The target is a DUF3467 domain-containing protein from unclassified candidate division Zixibacteria.

Target sequence: MDLKQQQRRINVELGEKESEGIYSNLALISHSPSEFIIDFARVMPGVQKTKVYARIVMTPAHARMLLSALEENIKKFEGQFGPIKIFGKEEKEKGIGFQAQKGE

Starting minibinder: GGPRDPVKMSLKEARKALVDLLRELKFQVDPKKIKVYITEDGNAILELSGRRPASGDEKEYFVTVLLYIRPVPN

All structures and binding outcomes here are computed, and none has been measured.

Y37L is predicted to be equivalent to the starting design, which serves as the template until a candidate improves on it. In the binder's first strand, either side chain rests against target Ile86 and Gly88, so the ring and hydroxyl seem dispensable.

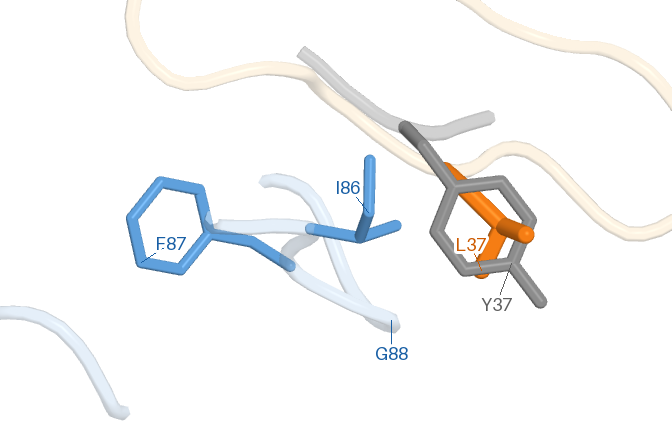
Y37L beside target Ile86, Phe87 and Gly88, with the old side chain gray, the new one orange and target residues blue. Throughout, dashed lines are the polar contacts of just the one model drawn; the text counts only contacts that most of the models share.

The V7I candidate, modelled with the target, seems no different as a binder. This loop valine meets target Pro45, and isoleucine also reaches Val43 and Met44, while binder Tyr37 loses contact with target Gly88.

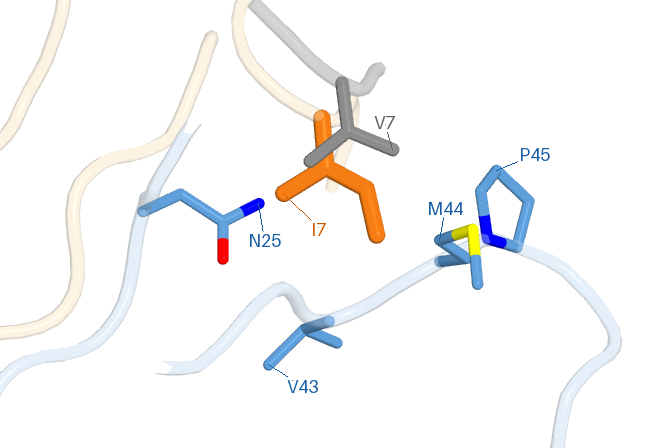
V7I near target Val43, Met44 and Pro45.

With M9V in place, the binder is expected to match the template. Methionine only grazes target Val43, and valine only grazes Pro45. A new salt bridge elsewhere, from binder Glu24 to target Lys49, brings no evident benefit.

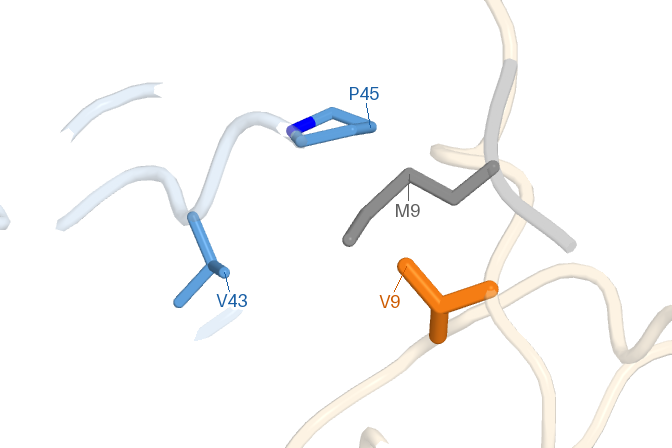
M9V with target Val43 and Pro45.

Swap in K59P + Y61R and predicted binding ends up stronger. Loop position 59 touches target Ser32 before and after. In the binder's third strand, Tyr61 lies against target His31 and Ser32 and hydrogen-bonds to Glu35. Arginine forms a salt bridge with that glutamate, hydrogen-bonds to Ser30 and Ser32, and keeps contact with His31. A long, positive hydrogen-bond donor plausibly suits this polar patch, though this candidate cannot separate the changes. Both enter the template.

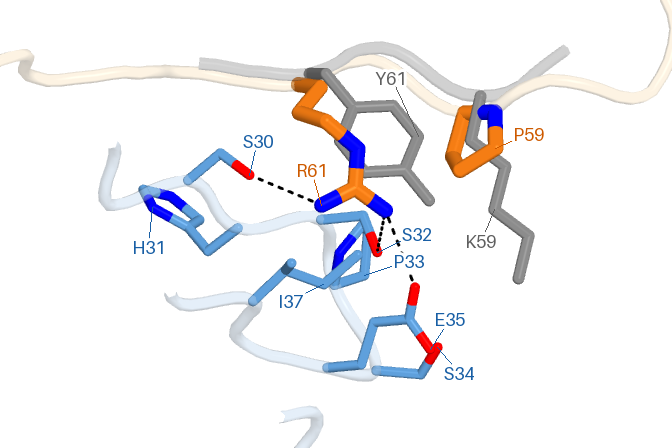
K59P + Y61R alongside target Ser30, His31, Ser32 and Glu35.

Built from that template, L67R is the weaker binder in the model. The third-strand leucine sits against target Asn25, Leu26 and Val43. Arginine still reaches Leu26 and Val43, but probably pays for placing a charge beside them. Binder Val7 and Met9 also lose contacts with target Met44 and Val43, respectively.

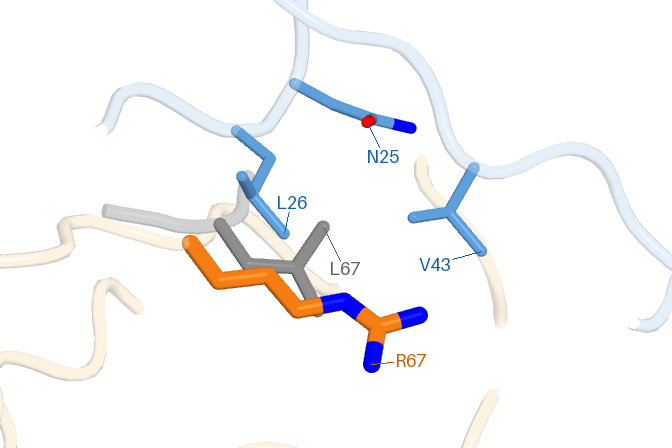
L67R among target Asn25, Leu26 and Val43.

The K8F + L66F candidate keeps its predicted affinity. Loop position 8 merely brushes target Pro45 either way. Position 66 pairs with target Ala27 through backbone hydrogen bonding, which either amino acid can supply.

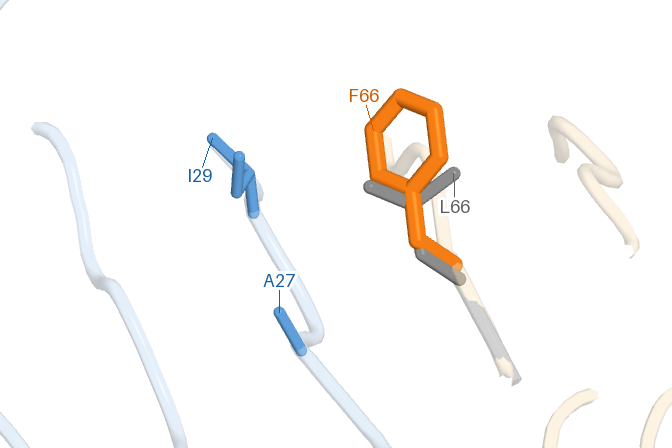
L66F near target Ala27 and Ile29.

Against the template, T39S + V65F is computed to be far worse. First-strand position 39 stays at the fringe of target Lys85 to Phe87. Third-strand position 65 still meets target Leu26 and Leu28, but binder Leu21 loses target Leu26, and binder Arg61 loses its hydrogen bond to target Ser32. Crowding by the ring is a likely cause, although T39S may contribute.

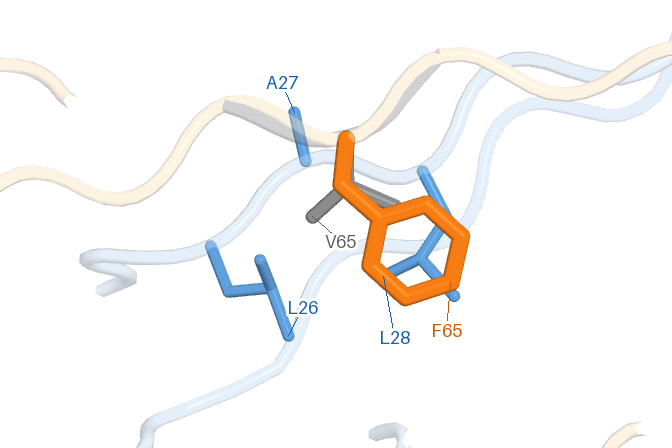
V65F beside target Leu26, Ala27 and Leu28.

Modelled in the complex, M9L + L11Y seems to bind much like the template. Position 9 gives up target Val43, which binder Val7 picks up, perhaps compensating. In the binder's first helix, position 11 goes from no steady contact to skimming target Lys89.

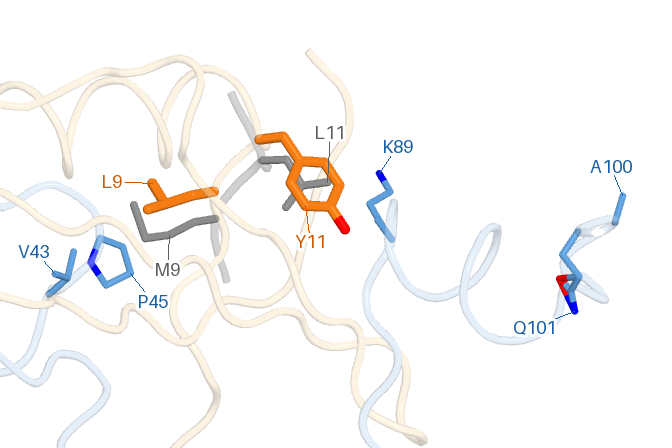
M9L + L11Y with target Val43, Pro45 and Lys89.

With L25D + I34F, predicted binding is about level with the template. Helix position 25 loses a faint contact with target Leu28, and loop position 34 trades a glancing touch of target Glu90 for Glu91. Both look peripheral, though binder Met9 and Leu21 also lose contacts without apparent cost.

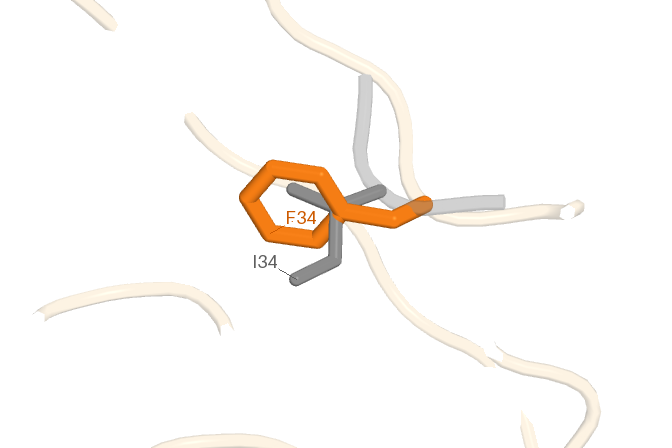
I34F, with no target residue close enough to be drawn.

Put in V7I + R15Y and the design is expected to bind like the template. Isoleucine adds target Val43 to the Met44 and Pro45 that valine touches, while binder Met9 lets go of it. Helix position 15 loses only a marginal contact with target Gln101.

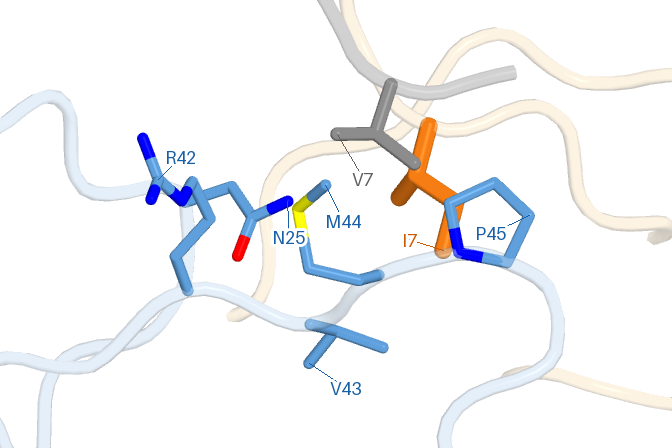
V7I alongside target Arg42, Val43, Met44 and Pro45.

The V63I candidate, made from the same template, is predicted to be the stronger binder. This third-strand valine contacts target Ser30, and isoleucine extends to Leu28 as well. The extra carbon probably improves hydrophobic packing while keeping the β-branched shape that suits a strand. Ile63 is carried forward.

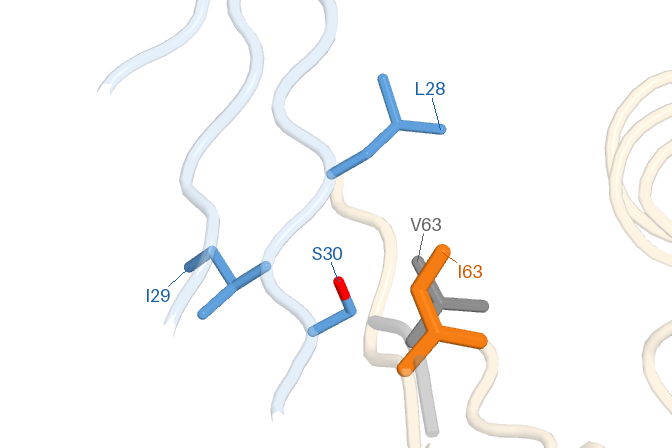
V63I beside target Leu28, Ile29 and Ser30.

The R61L candidate loses a great deal of predicted affinity. Leucine only leans on target Ser32, giving up the Glu35 salt bridge, the hydrogen bonds to Ser30 and Ser32, and contact with His31. As a lone change, it shows that position 61 matters in the model, most likely through that polar network.

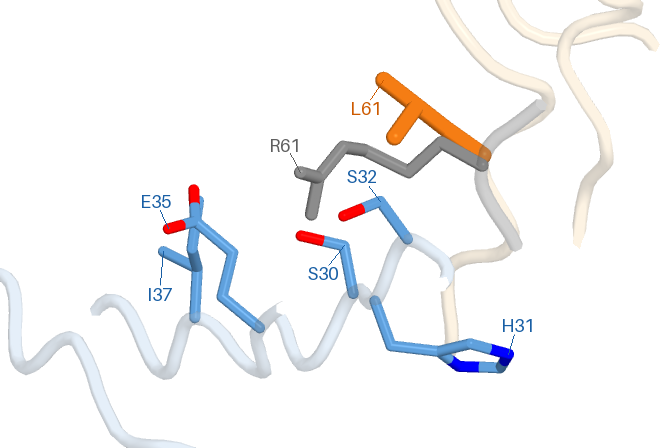
R61L with target Ser30, His31, Ser32 and Glu35.

Compared with the template, R15K + I38Y is computed as equivalent. Neither residue at position 15 holds a steady target contact. First-strand position 38 keeps its backbone pairing with target Phe87, which seems indifferent to this side-chain swap.

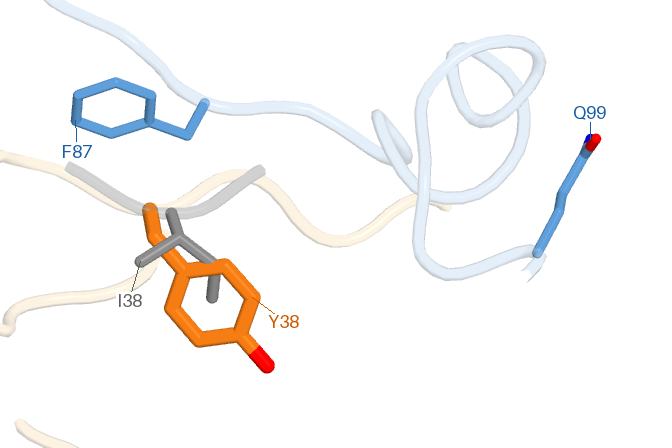
I38Y near target Phe87 and Gln99.

The R61Y + I63V candidate, modelled with the target, looks like a weaker binder. Tyrosine touches target His31, Ser32 and Ile37 and hydrogen-bonds to Glu35, but lacks the salt bridge and serine hydrogen bonds. Valine here still reaches target Leu28 and Ser30, with less bulk. Both changes restore starting residues, and their shares of the loss cannot be separated.

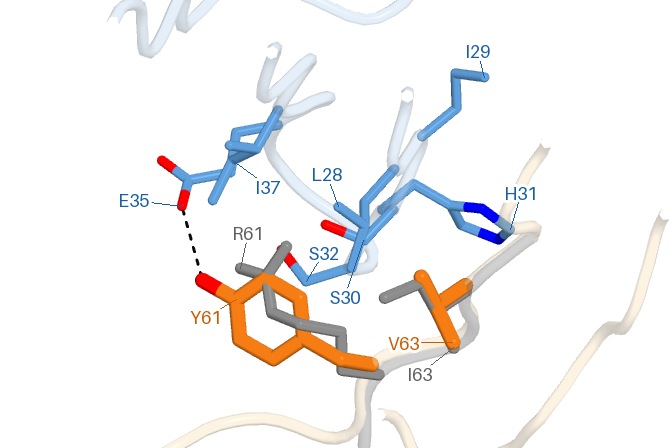
R61Y + I63V along target Leu28 to Ser32, with Glu35 and Ile37.

With L21I + V65A in place, the binder is predicted to outbind the template. Helix position 21 keeps target Leu26 and adds Thr50. Position 65 withdraws from target Leu28, leaving only light contact along Leu26 to Leu28. Meanwhile, binder Val7 gains target Met44, and binder Met9 gains target Val43 and Pro45. A smaller residue at 65 may let its surroundings settle closer, but neither change is tested alone. Both join the template.

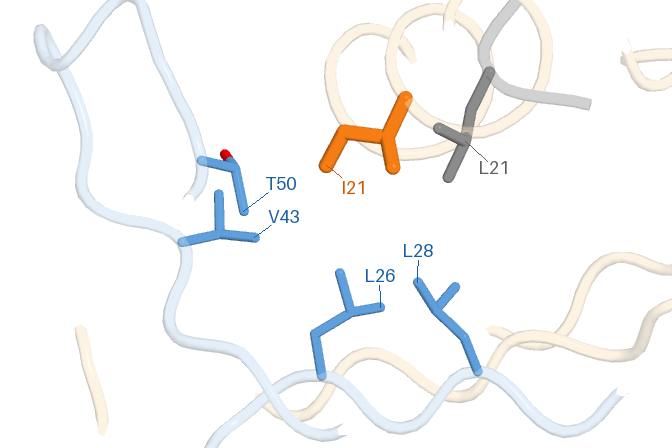
L21I among target Leu26, Leu28, Val43 and Thr50.

Swap in R61D and computed binding ends up weaker. Aspartate just grazes target His31, losing arginine's links to Ser30, Ser32, Glu35 and Ile37. The backbone pairing of binder Phe62 with target His31 goes too. As with leucine, the missing network is the likely cause, here perhaps joined by repulsion from target Glu35.

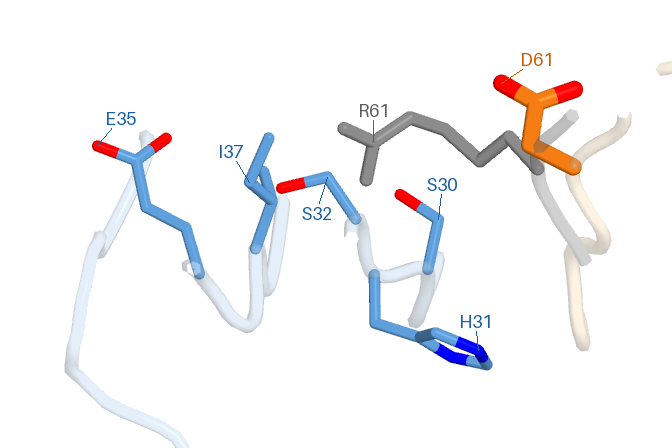
R61D with target Ser30, His31, Ser32 and Glu35.

Built on the same template, P3D + A65L is expected to be the weaker binder. Loop position 3 stays marginal, brushing target Tyr23 but no longer Arg42. Leu65 makes fuller contact with target Leu26 and Leu28 than alanine does, yet binder Ile21 loses target Leu26, and binder Arg61 loses its hydrogen bond to target Ser30. The resemblance to V65F suggests that bulk here disturbs other contacts, though P3D could share the blame.

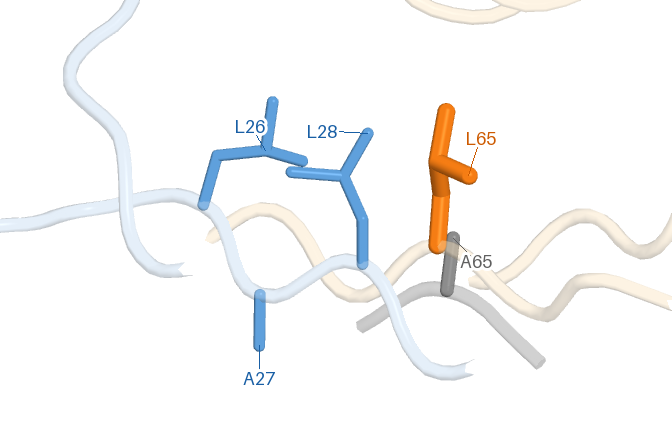
A65L beside target Leu26, Ala27 and Leu28.

The P3N + I63F candidate holds its modelled affinity, leaving the template unchanged. Position 3 turns a faint contact with target Arg42 into a backbone hydrogen bond. Phenylalanine covers target Leu28 and Ser30 as isoleucine does, so position 63 seems to have room for a ring without clearly profiting from it.

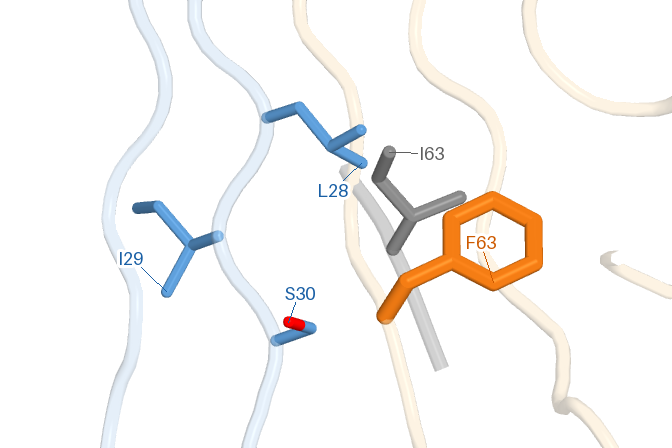
I63F beside target Leu28, Ile29 and Ser30.

The best design overall carries L21I + K59P + Y61R + V63I + V65A. It is predicted to bind far better than the start, with a confidently modelled interface.

Final sequence: GGPRDPVKMSLKEARKALVDILRELKFQVDPKKIKVYITEDGNAILELSGRRPASGDEPERFITALLYIRPVPN

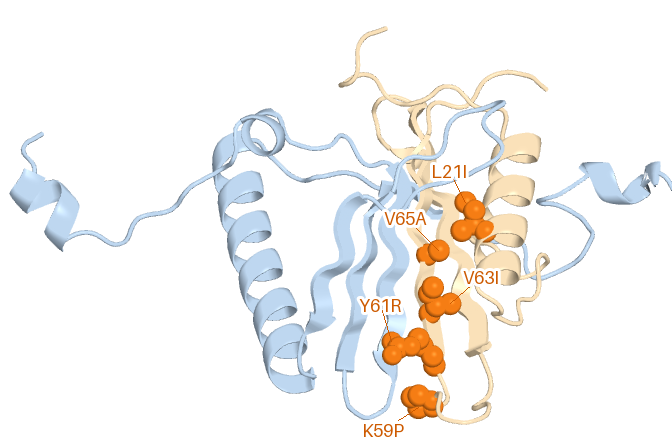
The whole final complex, with the target pale blue, the binder pale orange and side chains that differ from the start as orange spheres.

The predictions favor a binder that pairs backbone to backbone with two stretches of this target. Binder Phe62, Thr64, Leu66 and Tyr68 run along target His31 to Asn25, while binder Val36, Ile38 and Glu40 follow target Lys89 to Lys85. Among the binder's side chains, they favor arginine at 61 for target Ser30, Ser32 and Glu35, a hydrophobic residue such as isoleucine at 63 for target Leu28, and leucine at 67 for target Leu26 and Val43. A small residue at 65 is favored in combination with isoleucine at 21.

They disfavor leucine or aspartate at binder position 61, arginine at 67 and, judging from paired changes, bulky residues at 65. Enlarging Val7 or adding aromatic rings around the edge of the interface brings no predicted gain.